Scientist: The target is an AraC-type arabinose-binding/dimerisation domain-containing protein from Balneolales, possibly just one domain of it.

Target sequence: MAVRCEITYPSGDQFPERGILSETVHKNDHTALVVMHLAPGEELNEHTSKFPVWIQTMDGQGVLKTPTEEHEMRPGTWIFLNPSEEHAVYPSGDRILRFALVIMK

Starting nanobody, numbered sequentially along the chain: EVQLVESGGGLVQAGESLRLSCAASGSISGFWDVGWYRQPPGKQREGVAAINSRGRTYYAESVKGRFAISKANAKNTVYLQMNSLRPEDTAVYYCKVLISYEDYWGQGTQVTVSS

The two are predicted to dock like this:
């Protein structure tokens, strides 16, 4: 089986203009690669992931909050979350916050 | 695991209305986003409407003023009221929920609008 290579270029024309959007780029029994798209004023409520997750900010700006910490999300920022870590995500500014998740199962 | 069952599709004439339902297997109050997508014949799936956990709604420009998304948390059900239907609204309509960075999709319901 050949290696898998994916290139993602977001297309606003294929999605509702505002809101929370997700794009599953690839998913198998071991991992999922997801790109999230949060319009200004949206949020991901406090939650824990069942699996450990790497998050990489692709565009825009935001804040990832835990009960004890806040972490700025800027293009190039990588954040690792253990499954038990409660967190929420808030876009900041007037741009769409876009970030990738690598979910490790 | 979230299971979704769409219903309410069918064949209608232009100008008529349909209401789609999406019944979820669990509480919908915790979902980050719930939306309706559609796939017209021979085309890519496109977003139609969405409602977030705080009740804020979003619509594609092509359906604004004609479609309304709503949810009944007590029934774990999301609705899409589709009024003034047009032939270009013909598509398979899918319910999608987003929670814990994962999308869960229903099987889809066919809506066909004849002129």
């Amino acid at each position: 089986m050949a290696v898998r290579c994916e290139i993602t270029y977001p297309s606003g024309d294929q999605f509702p203009e505002r809101g929370i959007l997700s794009e599953t780029v690839h998913k198998n029994d071991h991992t999922a690669l997801v790109v999230m798209h949060l319009a200004p004023g949206e949020e991901l409520n406090e939650h824990t992931s069942k699996f450990p997750v790497w998050i990489q900010t692709m565009d825009g700006q935001g804040v990832l909050k835990t009960p004890t910490e806040e972490h700025e999300m800027r293009p190039g920022t990588w954040i690792f979350l253990n499954p038990s870590e409660e967190h929420a995500v808030y876009p900041s500014g007037d741009r769409i916050l876009r970030f990738a998740l690598v979910i490790m199962k | 695991e979230v299971q979704l069952v769409e219903s309410g599709g069918g064949l209608v004439q232009a100008g008529e209305s349909l209401r789609l339902s999406c019944a979820a297997s669990g509480s919908i109050s915790g979902f980050w986003d719930v939306g309706w997508y559609r796939q017209p014949p021979g085309k890519q799936r496109e977003g139609v409407a969405a409602i977030n956990s705080r009740g804020r709604t979003y619509y594609a420009e092509s359906v604004k003023g004609r479609f309304a998304i709503s949810k009944a948390n007590a029934k774990n059900t999301v609705y899409l009221q589709m009024n003034s239907l047009r032939p270009e609204d013909t598509a398979v309509y899918y319910c999608k929920v987003l929670i814990s960075y994962e999308d869960y999709w229903g099987q889809g319901t066919q809506v066909t609008v004849s002129s």

Colleague: Every structure and binding outcome here is a computational prediction, not a measurement.

Scientist: What does Asn52Ser do in the binder's CDR2?

Colleague: The modelled interface improves, and this mutant becomes the reference. Serine keeps the hydrogen bond to target Glu42. Binder Trp32 and Ala50 gain packing against target Ile20 and Arg18, and binder Ser53 bonds to the target's Glu43 backbone, though binder Arg56 loses its salt bridge. The smaller side chain may let the loop settle closer.

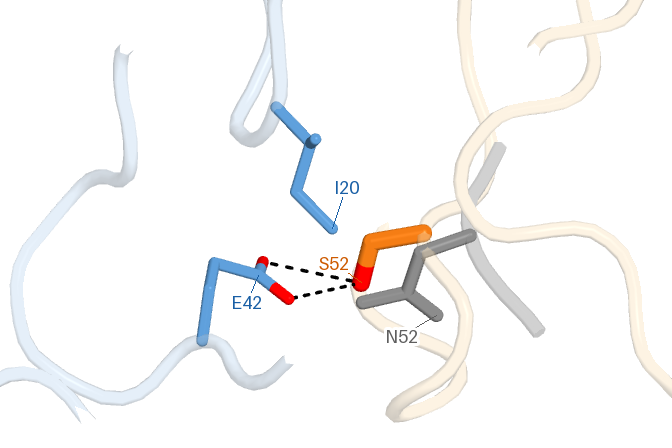
Asn52Ser beside target Ile20 and Glu42, with the old side chain gray, the new one orange and target residues blue. In every panel, a dashed line is a polar contact in that particular model; the discussion ignores those that don't recur across predictions.

Scientist: And Tyr58Met+Tyr59Phe, further along CDR2?

Colleague: That pair is predicted to bind worse. Met58 still lies against target Arg18 and Gly19 and adds Phe15, but lacks tyrosine's hydrogen bond to Glu42. Position 59 only grazes the target either way, so I suspect position 58, though neither substitution is isolated.

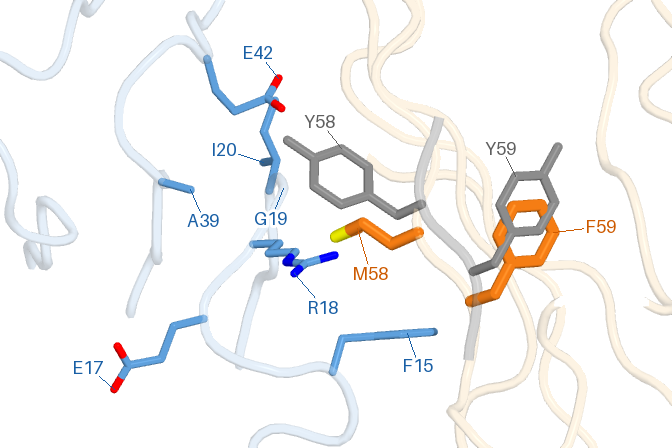
Tyr58Met+Tyr59Phe near target Phe15, Arg18, Gly19 and Glu42.

Scientist: How does Arg56Tyr fare in that loop?

Colleague: It is inferior by the score. The ring rests on target Arg18, Gly41 and Glu42, but arginine's hydrogen bond to the Pro40 backbone disappears, as does binder Ser53's to target Glu43. Packing apparently cannot replace those polar contacts.

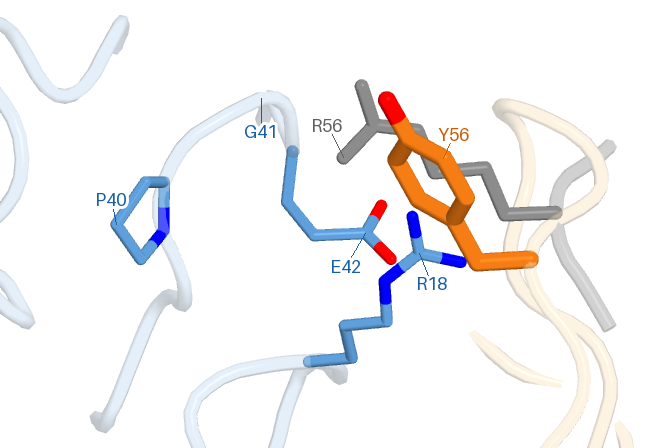
Arg56Tyr with target Arg18, Pro40, Gly41 and Glu42.

Scientist: What about Ala50Glu, at the start of CDR2?

Colleague: The predicted effect is strongly negative. Alanine sits against target Arg18, whereas glutamate merely brushes Gly19 and Ile20. Binder Asp33 and Tyr37 lose Arg18 too. A larger, charged side chain probably fits poorly here, even with an arginine nearby.

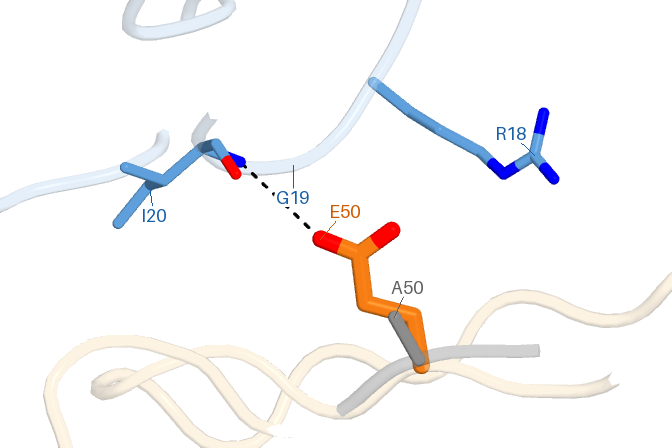
Ala50Glu with target Arg18, Gly19 and Ile20.

Scientist: In CDR3, what comes of Leu98Tyr+Tyr101Phe?

Colleague: It is far inferior by the score, and no reliable binding arrangement emerges. In the reference, Leu98 contacts target Ile20 and Ser22, while Tyr101 nestles among target Met36, Leu44, Phe99 and Leu101 and hydrogen-bonds to His87. This pair alone cannot assign the blame.

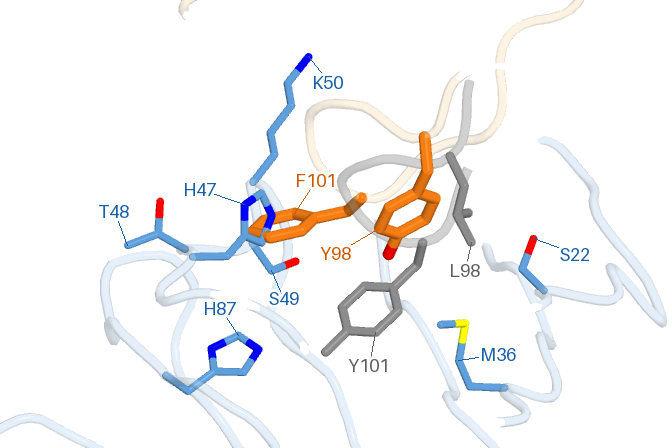
Leu98Tyr+Tyr101Phe laid onto the earlier design's pose, near target Ser22, Met36, His47 and His87.

Scientist: And Tyr101Phe by itself?

Colleague: The modelled interface deteriorates, though less severely. Phenylalanine retains target Met36 and Leu101 but loses Leu44, Phe99 and the His87 bond. The hydroxyl may hold the ring in place, and the pair's larger drop suggests that Leu98Tyr adds harm.

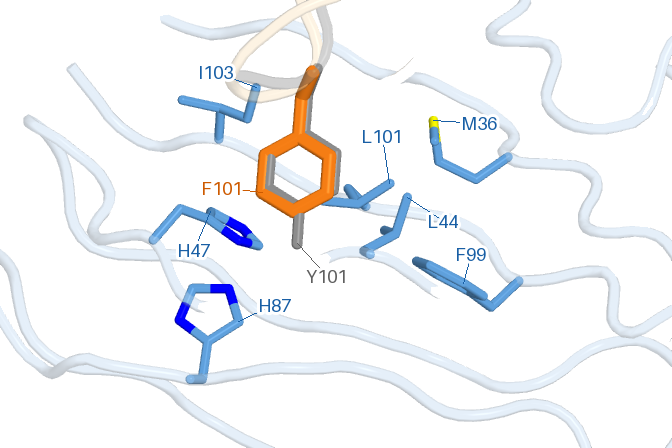
Tyr101Phe among target Met36, Leu44, His87, Phe99 and Leu101.

Scientist: What happens with Asp33Met in CDR1?

Colleague: It is predicted to bind better and becomes the reference. Aspartate's salt bridge to target Arg18 gives way to methionine packing on Pro16, Gly19 and Ile20. Binder Ala50 and framework Tyr37 shift from target Arg18 to Phe15, with Tyr37 also bonding to its backbone. This patch seems to prefer nonpolar contact to the charge pair.

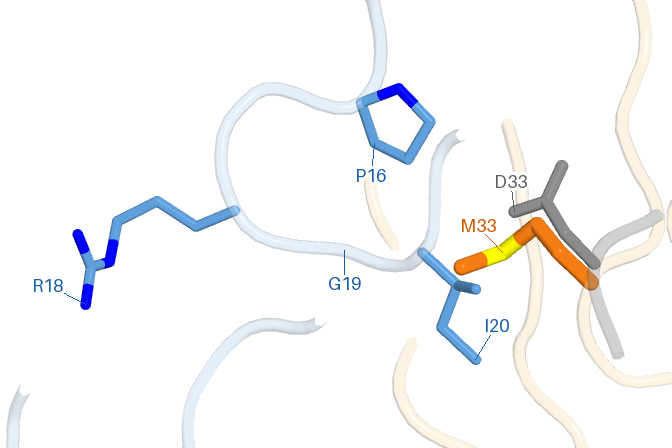
Asp33Met with target Pro16, Arg18, Gly19 and Ile20.

Scientist: How about Leu98Pro+Ser100Asn in CDR3?

Colleague: The modelled interface deteriorates sharply. Leucine covers target Ile20, Leu21 and Ser22, but proline makes no lasting contact, and position 100 stays peripheral. Binder Tyr58 also loses a hydrogen bond. Proline might distort the loop, although the two effects are not separated.

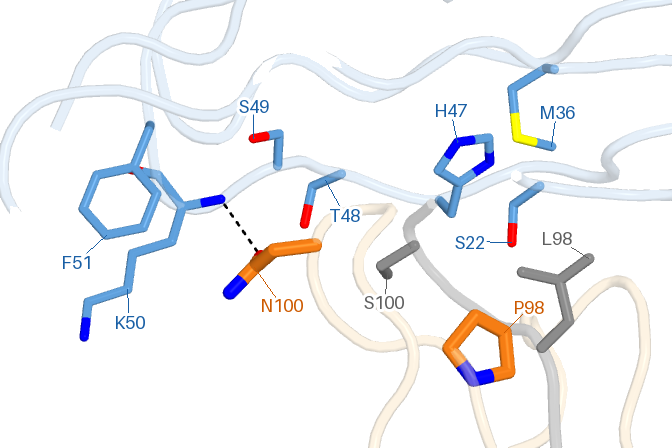
Leu98Pro+Ser100Asn near target Ser22, His47, Thr48 and Ser49.

Scientist: Back in CDR2, what does Arg56Asn do?

Colleague: The predicted effect is neutral, so the reference stays. Arginine now has a salt bridge to target Glu42 and a bond to the Pro40 backbone. Asparagine instead hydrogen-bonds to Glu42 and the Gly41 backbone. Together with the tyrosine result, this suggests that well-placed hydrogen bonds matter more here than charge.

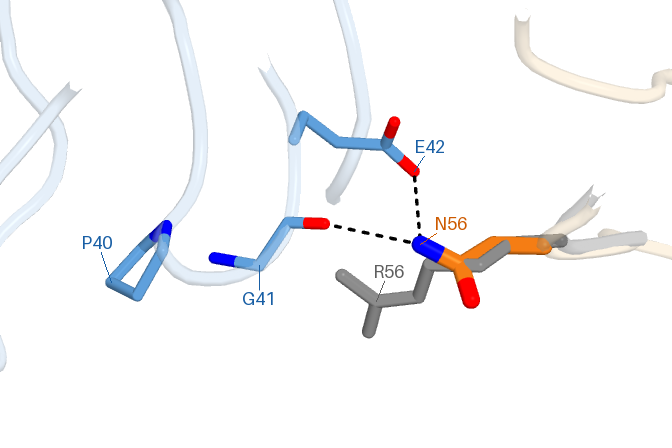
Arg56Asn with target Pro40, Gly41 and Glu42.

Scientist: And Tyr59Asn+Tyr101Asn, spanning CDR2 and CDR3?

Colleague: This mutant is inferior by the score. Position 59 still only skims target Phe15. Asn101 makes a backbone bond to target Ser22, but keeps only Leu101 of the ring's packing partners and loses the bonds to His47 and His87. The underfilled pocket is the likelier cause.

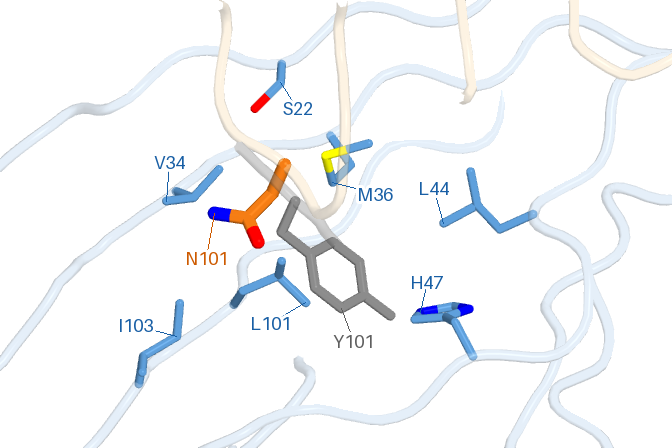
Tyr101Asn among target Ser22, Met36, Leu44, His47 and Leu101.

Scientist: What is the effect of Ser53Gln in CDR2?

Colleague: It is predicted to bind worse. Serine has only glancing contact with target Glu43 and Asn45, while glutamine packs against Asn45, and binder Trp32 regains target Ile20. The contacts do not explain the decline.

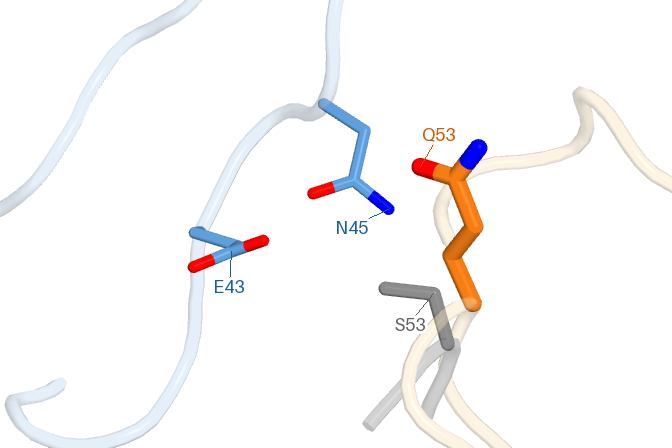
Ser53Gln beside target Glu43 and Asn45.

Scientist: What about a larger ring, Tyr58Trp?

Colleague: The predicted effect is heavily negative. Tyrosine lies on target Pro16, Arg18 and Gly19, hydrogen-bonding to Glu42 and the Arg18 backbone. Tryptophan holds no stable contact, and binder Met33, Tyr37 and Ala50 lose interactions with target Phe15 or Pro16. The site seems to need tyrosine's shape and hydroxyl.

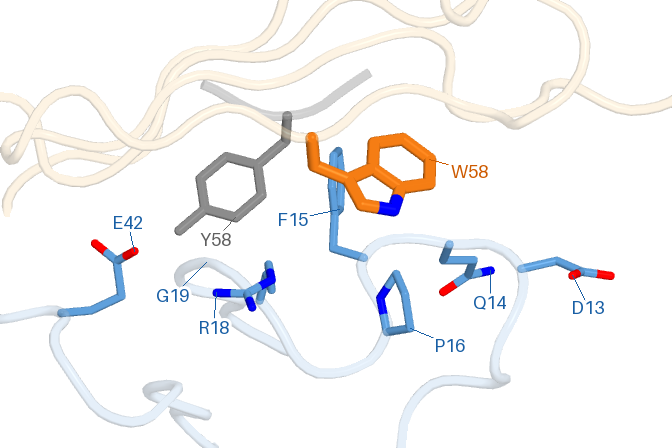
Tyr58Trp near target Phe15, Pro16, Arg18, Gly19 and Glu42.

Scientist: How does Ser52Asp+Tyr58Glu turn out?

Colleague: It is predicted to bind much worse, with no dependable placement on the target. Both original side chains hydrogen-bond to target Glu42, which two acids would plausibly repel. The ring at 58 is gone as well, so the causes are entangled.

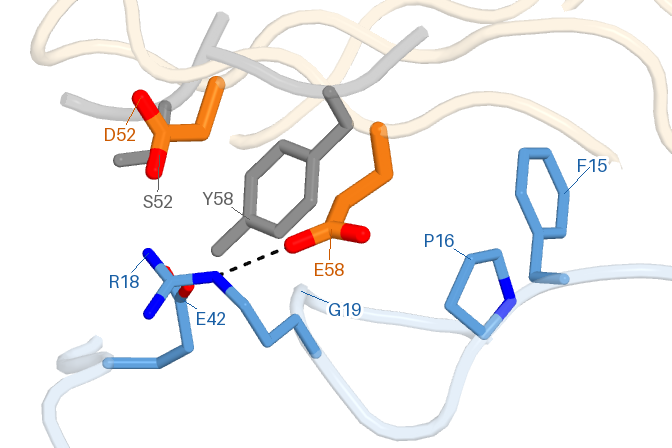
Ser52Asp+Tyr58Glu near target Pro16, Arg18, Gly19 and Glu42.

Scientist: And Met33Ser in CDR1?

Colleague: The modelled interface deteriorates. Of methionine's target partners Pro16, Gly19 and Ile20, serine only just reaches Ile20. Binder Tyr37 also loses its bond to the target's Phe15 backbone. So methionine's advantage probably comes from its nonpolar reach, beyond simply removing aspartate's charge.

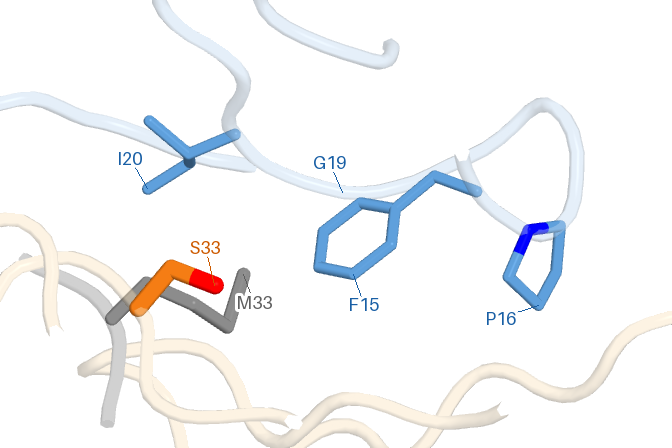
Met33Ser with target Phe15, Pro16, Gly19 and Ile20.

Scientist: What does Ser100Asn+Asp103Asn do in CDR3?

Colleague: It is superior by the score and becomes the reference. Position 100 remains in light contact with target His47 and Thr48. Asp103's hydrogen bond to target Ser22 becomes one from Asn103 to that residue's backbone. Binder Tyr101 gains a bond to Ser22 through its own backbone while losing target His87. Closer pairing with this target strand may help, but neither substitution can take sole credit.

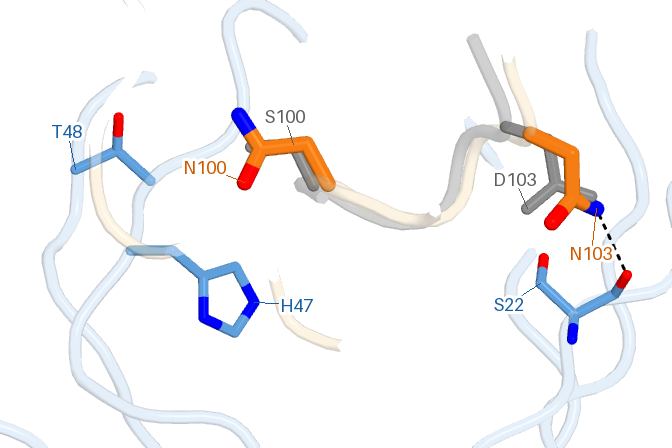
Ser100Asn+Asp103Asn with target Ser22, His47 and Thr48.

Scientist: With the His87 bond gone, how does Tyr101Phe fare?

Colleague: The predicted effect is again negative. Phenylalanine keeps the backbone bond to target Ser22 and most of the packing, but loses Leu44 and tyrosine's hydrogen bond to His47. The hydroxyl appears useful with either histidine.

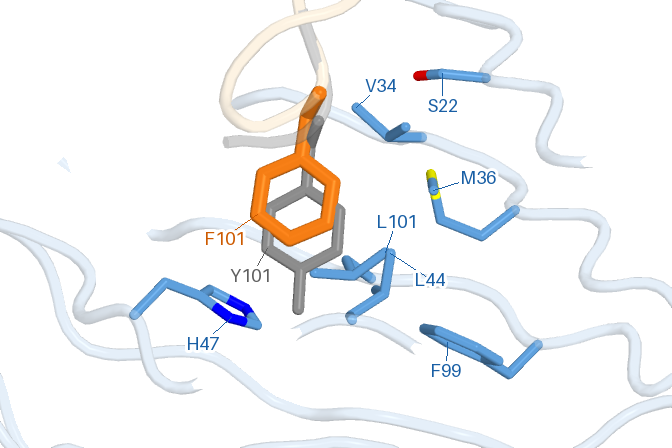
Tyr101Phe among target Ser22, Met36, Leu44, His47 and Leu101.

Scientist: And Ile99Tyr in the same loop?

Colleague: It is level by the score and is not kept. Isoleucine has no persistent contact, and tyrosine only grazes target Asn45, Glu46 and His47. Binder Trp32 and Asn100 gain hydrogen bonds, without net benefit.

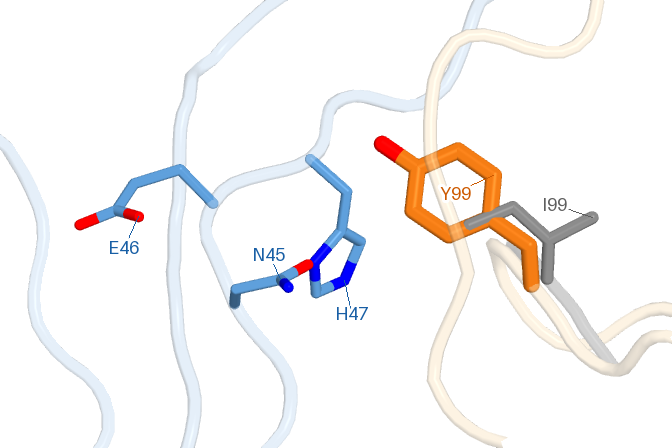
Ile99Tyr beside target Asn45, Glu46 and His47.

Scientist: Which design is best overall?

Colleague: The one carrying Asp33Met+Asn52Ser+Ser100Asn+Asp103Asn. It is predicted to bind far better than the start, with a confidently modelled interface.

Final sequence: EVQLVESGGGLVQAGESLRLSCAASGSISGFWMVGWYRQPPGKQREGVAAISSRGRTYYAESVKGRFAISKANAKNTVYLQMNSLRPEDTAVYYCKVLINYENYWGQGTQVTVSS

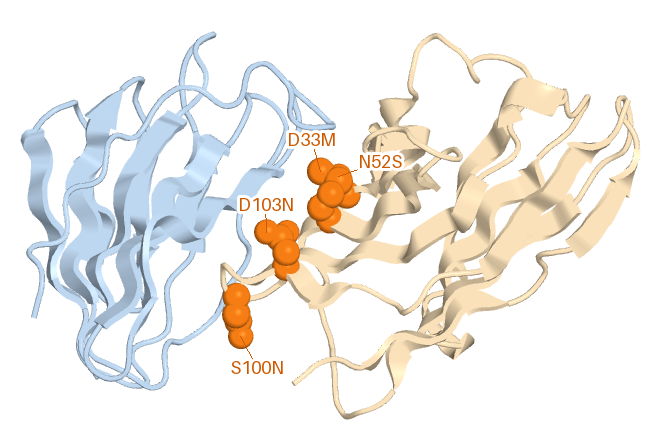
The whole final complex, with the target pale blue, the binder pale orange and side chains that differ from the start as orange spheres.

Scientist: So what does this target want from a binder?

Colleague: The predictions favor two tyrosines as anchors. Binder Tyr101 fills the pocket lined by target Met36, Leu44 and Leu101 and bonds to a histidine, while binder Tyr58 links the target's Pro16 to Gly19 stretch with Glu42. They also favor nonpolar packing along target Pro16 to Ser22, from methionine at binder position 33, a small alanine at 50 and leucine at 98.

Target Glu42 is best met by hydrogen-bond donors, serine at binder position 52 and arginine or asparagine at 56, and the asparagine pair at 100 and 103 is preferred in CDR3. Binder Trp32, Arg54 and Glu102 contact target Leu44, Glu43 and Lys27 respectively, though their importance is untested.

The predictions argue against replacing either anchor, or using serine at 33, glutamate at 50, glutamine at 53 or tyrosine at 56. Acids facing target Glu42, and proline or tyrosine at binder position 98, also look unfavorable, though that evidence comes only from paired substitutions.